A binder for this site on a type VI secretion protein has to reconcile two kinds of chemistry. The mostly helical surface mixes nonpolar side chains, which favor burial, with acidic and basic ones, which are costly to take out of water without a polar partner. The binder here is a nanobody. All structures and outcomes described are computed predictions, and none comes from an experiment.

Target sequence: MKCLLMPFLALIVSGAYAQTLPDLTSFSEQQIFENWVQNRCIGKIADSKSLKDDAIASAAAWLEASNQPAGNFETADKVIDNLLNEKPGGNAPVGYQVLKCSLIANSDAIRSLGVQK

Starting nanobody, numbered sequentially along the chain: QVQLQESGGGLVQPGGSLRLSCAASGFTFSDYYMYWVRQAPEKGLEWVSTISPGGDSTYYKDSVKGRFTVSRDNAKNTLYLQMNSLKPEDAAQYYCATFADDNGKDSLYRGQGTQVTVSS

Here is the predicted structure of the unmutated complex.
Amino acid sequence: MKCLLMPFLALIVSGAYAQTLPDLTSFSEQQIFENWVQNRCIGKIADSKSLKDDAIASAAAWLEASNQPAGNFETADKVIDNLLNEKPGGNAPVGYQVLKCSLIANSDAIRSLGVQK
Amino acid sequence: QVQLQESGGGLVQPGGSLRLSCAASGFTFSDYYMYWVRQAPEKGLEWVSTISPGGDSTYYKDSVKGRFTVSRDNAKNTLYLQMNSLKPEDAAQYYCATFADDNGKDSLYRGQGTQVTVSS
């Protein structure tokens, strides 16, 4: 009986956490900032109320996880608007607004803003 | 158009309390996350607290946890910040803010702010 329980100890060590989503606070400040930008951007472009509400709630969660100055998020919001308005659908015409949000979140304008402190 | 008006700031001694209010109009207040942010001289704008649209989730900067309480009254379109055990480092201009859509402009809106001064 006692020796037959050795698998439980090995199971505990064997990476039982492979299917667990990461904690929001385990991300770097830059990743948190980029994820906020992506979710904020999706909230601006979303056509359905349920997606818009989810994106807004998701952005709020990333903001709460961040230690960056609030002014960085205010500035990023304006950068999002500018980049969304640069071209209709960017170079991914009309149907690729979600892709555009990913590109914005990974842009040099956003990345350089997020490293300020 | 989105309008936010803060009130309730003033002069208080260390350890004292103040309650800030923010009157909101021009948007469906109950649909939006609301934020308290502050700015002290020589510091950038600092996030203080967040409250969900229904008021059921609240978030705080670590330095104010246990001392500040954010709340909202959606029937009165009013956001509140109860500030207890105030410290000199809490002295700042306090703003309420939201990311809201106003005539197709989905942007950050802030009020004029209200000054909190903690005498040393």
């Amino acid at each position: 009986m006692k020796c037959l329980l050795m698998p439980f100890l090995a199971l505990i060590v064997s990476g039982a956490y492979a299917q667990t989503l990461p904690d929001l606070t385990s991300f770097s400040e830059q990743q948190i900032f980029e994820n906020w930008v992506q979710n904020r951007c999706i909230g601006k472009i979303a056509d359905s109320k349920s997606l818009k509400d989810d994106a807004i709630a998701s952005a709020a969660a990333w903001l709460e996880a961040s230690n960056q100055p609030a002014g960085n998020f205010e500035t990023a919001d304006k950068v999002i608007d500018n980049l969304l308005n640069e071209k209709p659908g960017g170079n991914a015409p009309v149907g690729y607004q979600v892709l555009k949000c990913s590109l914005i979140a990974n842009s040099d304008a956003i990345r350089s803003l997020g490293v300020q402190k | 158009q989105v309008q936010l008006q803060e009130s309730g700031g003033g002069l208080v001694q260390p350890g004292g309390s103040l309650r800030l209010s923010c009157a909101a109009s021009g948007f469906t207040f109950s649909d939006y996350y609301m934020y308290w942010v502050r700015q002290a001289p020589e510091k950038g704008l600092e996030w203080v607290s967040t409250i969900s649209p229904g008021g059921d989730s609240t978030y705080y900067k670590d330095s104010v946890k246990g001392r500040f309480t954010v709340s909202r009254d959606n029937a009165k379109n009013t956001l509140y910040l109860q500030m207890n055990s105030l410290k000199p480092e809490d002295a700042a201009q306090y703003y309420c803010a939201t990311f809201a859509d106003d005539n197709g402009k989905d942007s950050l809106y802030r009020g004029q702010g209200t000054q909190v001064t903690v005498s040393s």

The starting design is the current lead until a mutant outranks it. The first mutation, F99E, puts a carboxylate in CDR3, where the binder's Phe99 rests against target Trp36, Arg40 and Asp77. The mutant ranks worse. It yields no reliable pose, so any explanation is an inference, but glutamate gives up the ring's packing surface and would bring negative charge near Asp77.

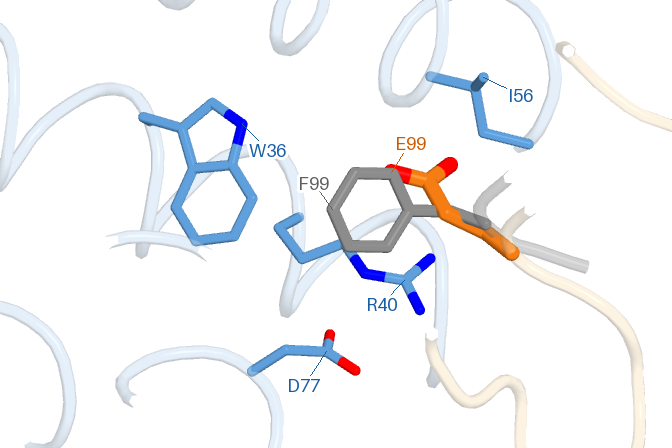
F99E with target Trp36, Arg40, Ile56 and Asp77, showing the old side chain in gray, the new one in orange and target residues in blue. Throughout, dashed lines are the polar contacts of just the one model drawn; the text goes by what most predictions agree on, which may be fewer bonds.

Also in CDR3, Asp106 forms a salt bridge with target Arg40 and a backbone hydrogen bond to target Lys44. D106N turns its acid into an amide and is predicted to diminish binding greatly. The new contacts are uncertain. Because asparagine is nearly the same size as aspartate, the missing charge is the likeliest cause.

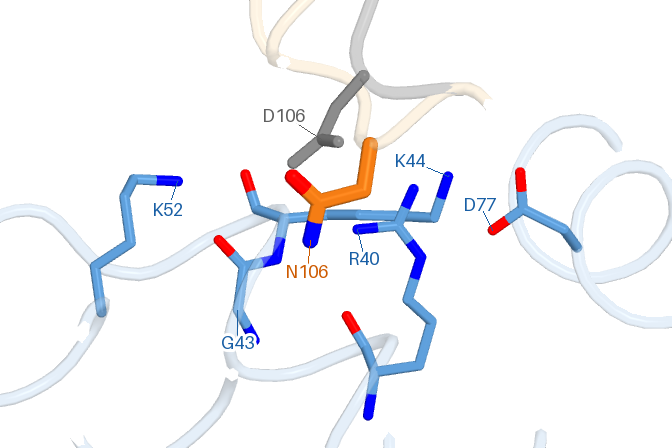
D106N laid onto the current lead's pose, with target Arg40, Gly43, Lys44, Lys52 and Asp77.

D106V replaces the same partner of Arg40 and Lys44 with a branched hydrocarbon. The modelled interaction gets much weaker, and the mutant cannot be placed with confidence. Valine presumably leaves this basic patch of the target without a countercharge.

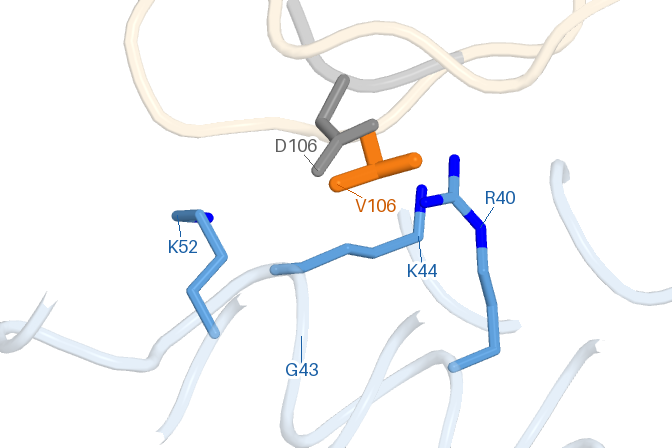
D106V laid onto the current lead's pose, with target Arg40, Gly43, Lys44 and Lys52.

In CDR1, Y35L exchanges the tyrosine lying against target Leu63 for a leucine. This mutant is predicted to bind far worse. Its geometry is unresolved, though the result suggests that hydrophobicity alone is insufficient and that the reach or flat face of tyrosine matters.

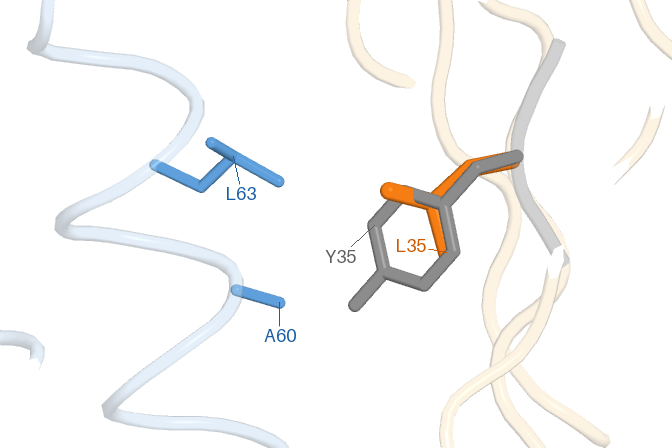
Y35L with target Ala60 and Leu63.

Ser107 in CDR3 only grazes target Arg40 and Asp77, and S107W gives it a large indole. The mutation is expected to hurt badly. No dependable complex emerges, but a plausible reading is that the loop cannot fit so much bulk beside these charged residues.

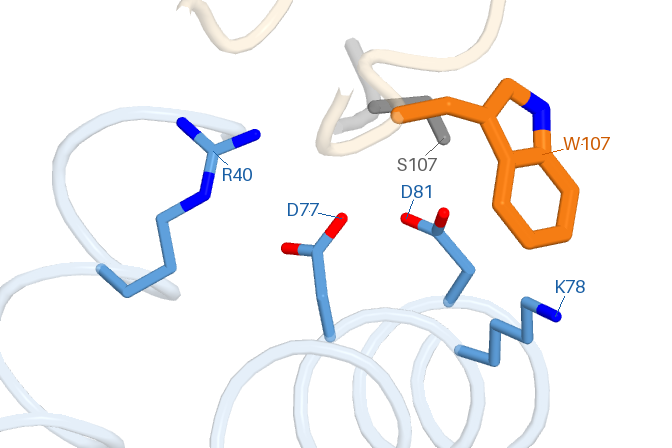
S107W with target Arg40, Asp77, Lys78 and Asp81.

Y33A trims to a methyl group the CDR1 tyrosine that covers target Ile56, Ala57 and Ala60. The mutant ranks far below the current lead, with no trustworthy pose. Alanines leave a shallow nonpolar stretch on a helix, and the binder probably needs a large side chain to cover it.

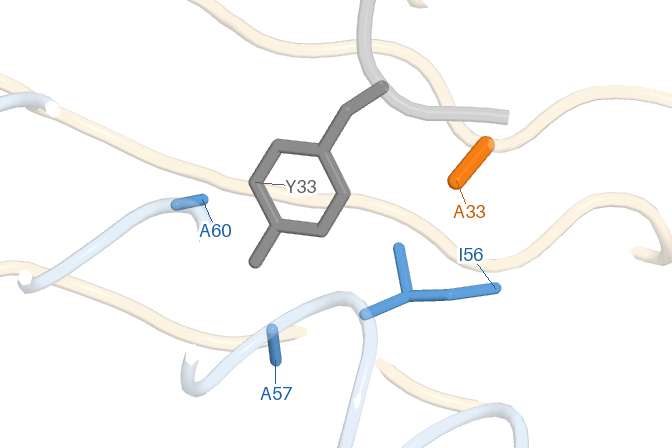
Y33A with target Ile56, Ala57 and Ala60.

S107L places an aliphatic side chain where the binder's serine brushes target Arg40 and Asp77. Predicted binding drops sharply, and the contacts cannot be assigned. Leucine and tryptophan together suggest that this position prefers something small or polar. A residue that makes little contact is not necessarily free to change.

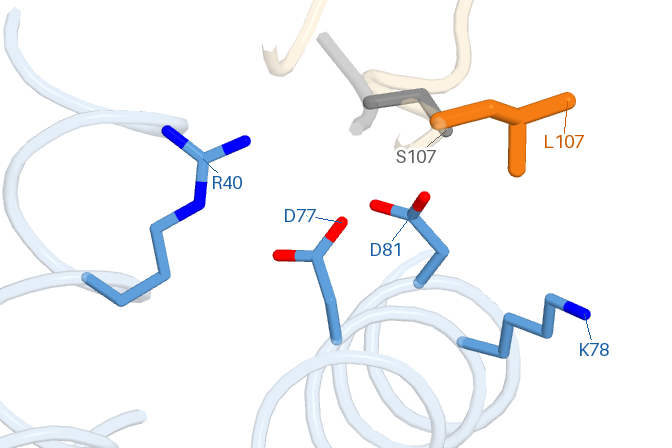
S107L with target Arg40, Asp77, Lys78 and Asp81.

F99I substitutes isoleucine for the binder's ring against target Trp36, Arg40 and Asp77. It ranks far worse and gives no convincing arrangement of the two chains. A branched side chain probably cannot reproduce the broad contact that a flat ring offers to tryptophan and arginine.

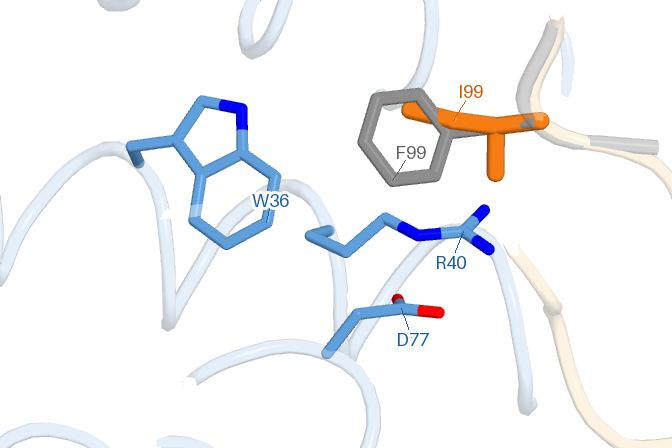
F99I laid onto the current lead's pose, with target Trp36, Arg40 and Asp77.

D106Y puts a phenol in place of the binder's carboxylate beside target Arg40 and Lys44. The mutant is predicted to bind much worse. Its placement is uncertain, but tyrosine is neutral and far larger than aspartate, so lost charge and crowding could each contribute.

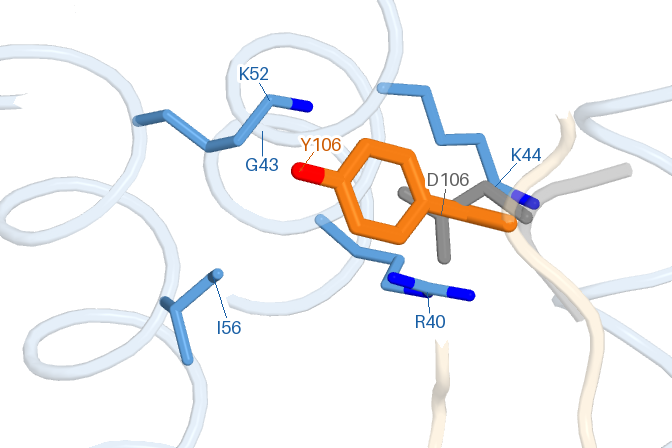
D106Y laid onto the current lead's pose, with target Arg40, Gly43, Lys44, Lys52 and Ile56.

In CDR2, Tyr59 leans on target Glu64, and Y59R replaces it with arginine. The mutation is predicted to boost binding. Arg59 keeps the packing and adds a salt bridge to Glu64. Elsewhere, binder Thr50 now touches Glu64, and binder Asp106 gains a salt bridge with target Lys52. Giving Glu64 a polar partner as well as a packing surface is the likely benefit, although the other new contacts may share in it. This mutant becomes the current lead.

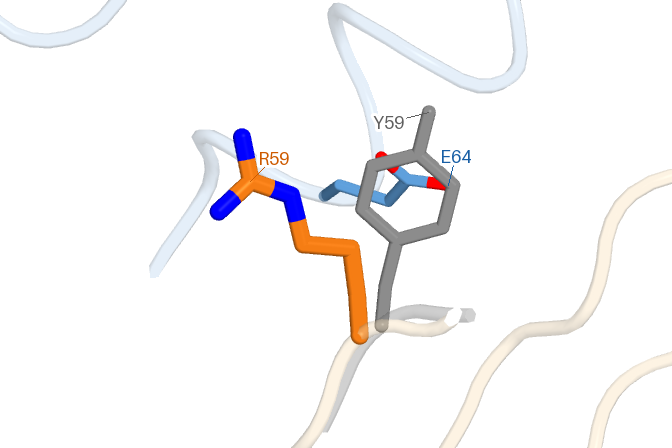
Y59R with target Glu64.

With Arg59 in place, D106N alters an aspartate that now pairs with target Arg40 and Lys52, lies against target Lys44, and makes backbone hydrogen bonds to Arg40 and Lys44. The modelled interaction gets far weaker. Asn106 retains the backbone bonds and hydrogen bonds to Arg40, but the salt bridges disappear, as does the contact of binder Trp47 with target Leu63. A neutral hydrogen bond appears to be a poor substitute for charge pairing here.

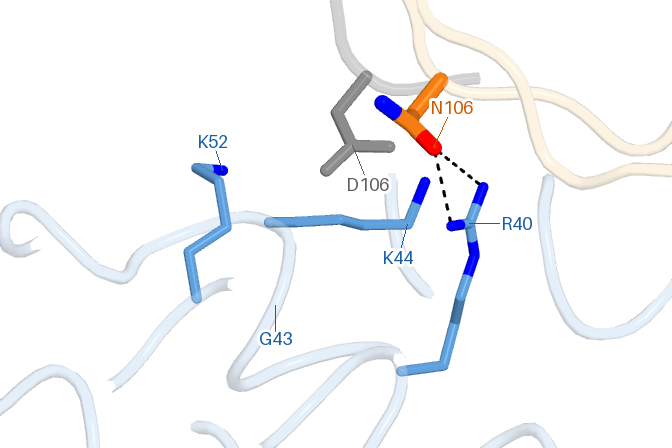
D106N with target Arg40, Gly43, Lys44 and Lys52.

F99Y adds a hydroxyl to the binder's Phe99, which in the current lead contacts target Trp36, Arg40, Leu63 and Asp77. This is expected to hurt considerably. Tyr99 still meets Trp36, Arg40 and Asp77, but both it and binder Trp47 lose touch with Leu63. The hydroxyl may be hard to accommodate near that nonpolar residue, disturbing the surrounding fit.

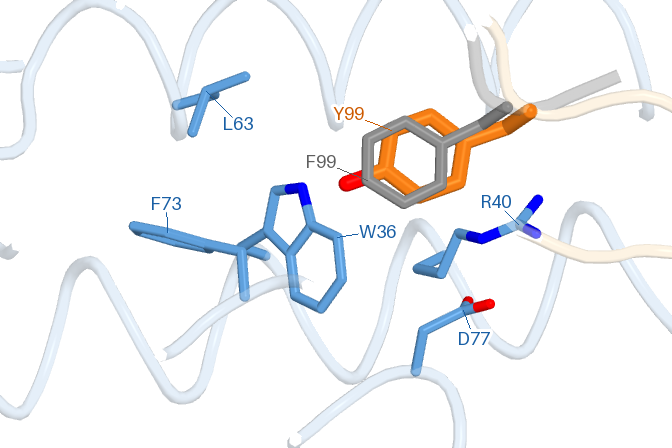
F99Y with target Trp36, Arg40, Leu63, Phe73 and Asp77.

L108Y changes a CDR3 leucine that sits against target Glu74 and makes a backbone hydrogen bond to target Asp77. The mutant ranks better. Tyr108 preserves those interactions and also packs against Asp77. A longer, flatter side chain with a polar tip plausibly suits this acidic stretch of helix better than leucine does. The current lead now carries both Y59R and L108Y.

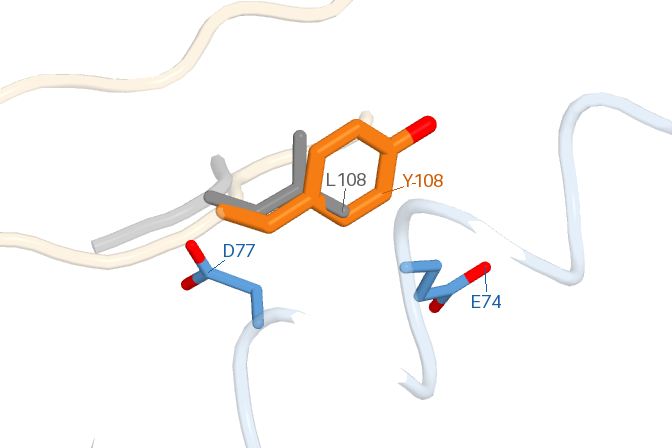
L108Y with target Glu74 and Asp77.

D106Q introduces a longer, neutral side chain where the binder's aspartate engages target Arg40, Lys44 and Lys52. Binding is predicted to diminish steeply. Gln106 keeps only the packing against Lys44, losing the salt bridges and backbone hydrogen bonds. Binder Tyr108 gains a hydrogen bond to target Glu74, which is apparently too little to compensate.

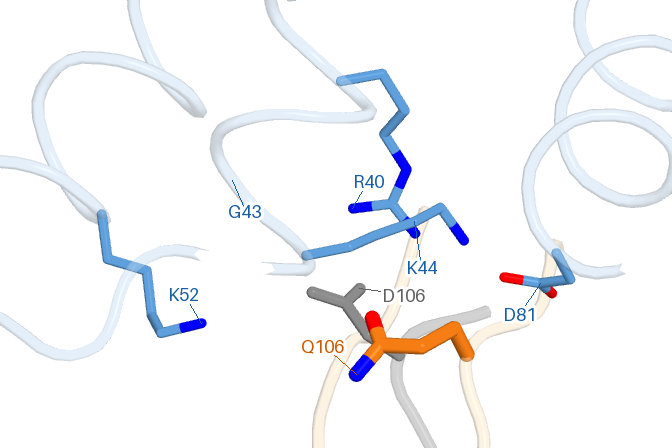
D106Q with target Arg40, Gly43, Lys44, Lys52 and Asp81.

D106E keeps the binder's negative charge among target Arg40, Lys44 and Lys52 while extending it by one methylene. It ranks far worse than the current lead. Glu106 holds the backbone hydrogen bonds, and it packs and forms a salt bridge with Arg40, but it no longer pairs with Lys52 or lies against Lys44. Binder Asp101 also loses its salt bridge to Lys52, and binder Tyr108 its packing against target Asp77. Taken with the other substitutions here, this implies that the site needs both the charge and the short reach of aspartate.

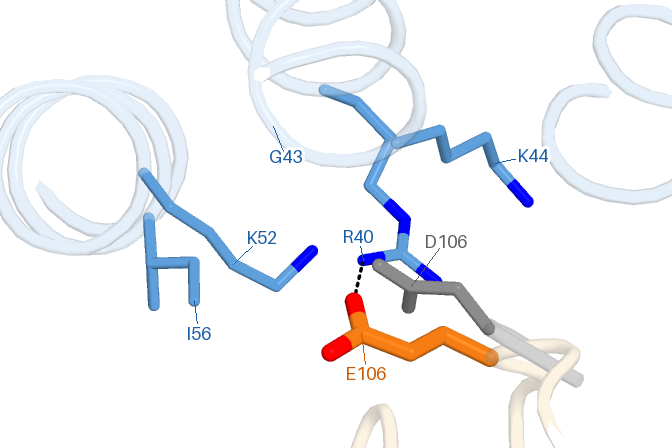
D106E with target Arg40, Gly43, Lys44, Lys52 and Ile56.

R59W puts tryptophan in place of the CDR2 arginine that packs and forms a salt bridge with target Glu64. The modelled interaction gets stronger. Trp59 gives up the salt bridge but stays against Glu64 and hydrogen bonds to its backbone. Binder Thr50 gains a hydrogen bond to Glu64, and binder Tyr108 gains one to target Glu74. Positive charge therefore seems unnecessary at position 59. Arginine and tryptophan each add a polar contact that the starting tyrosine lacks, and the rigid indole may fit better alongside its neighbors. The mutation is carried forward.

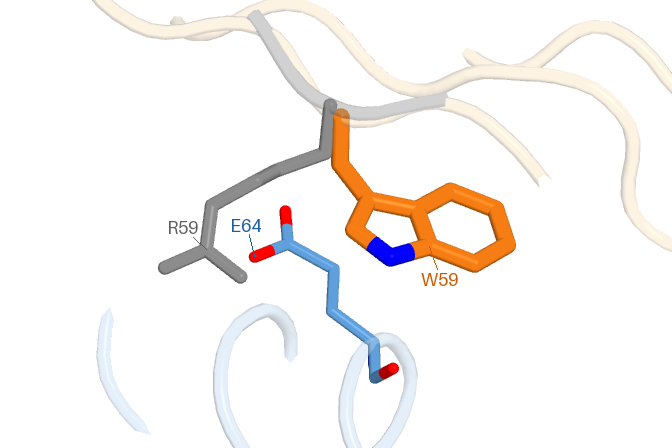
R59W with target Glu64.

The best design of the series differs from the start by Y59W and L108Y. It ranks far better than the starting nanobody, and its interface is predicted with confidence.

Final sequence: QVQLQESGGGLVQPGGSLRLSCAASGFTFSDYYMYWVRQAPEKGLEWVSTISPGGDSTWYKDSVKGRFTVSRDNAKNTLYLQMNSLKPEDAAQYYCATFADDNGKDSYYRGQGTQVTVSS

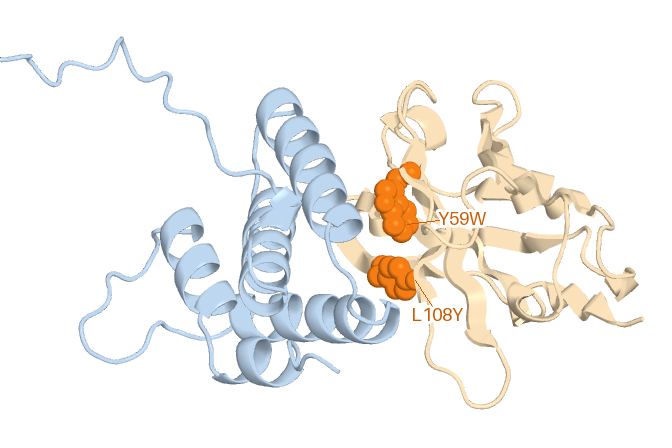
The whole final complex, with the target in pale blue, the binder in pale orange and the side chains of binder Trp59 and Tyr108 as orange spheres.

The predictions favor a binder that covers this target's nonpolar patches with aromatic rings and places its charges precisely. On the binder, that means Tyr33 over target Ile56, Ala57 and Ala60, Tyr35 against Leu63, and Phe99 against Trp36, Arg40 and Asp77. It also means aspartate at 106, facing the target's basic cluster of Arg40, Lys44 and Lys52. The target's acidic residues are best met by large rings that can also donate a hydrogen bond: tryptophan at 59 for Glu64, and tyrosine at 108 for Glu74 and Asp77.

Other modelled contacts support this arrangement, although no mutant tests their importance. Binder Asp31, Asp101 and Arg110 pair with target Lys49, Lys52 and Glu74, respectively. In the binder's framework, Leu45 bonds backbone to backbone with target Ala70, and Trp47 lies against target Leu63, Ala70 and Phe73.

The predictions argue against shrinking the binder's Tyr33 or Tyr35, putting bulky nonpolar groups at Ser107, and replacing Phe99 or Asp106, where even an added hydroxyl or methylene, respectively, is expected to weaken binding greatly.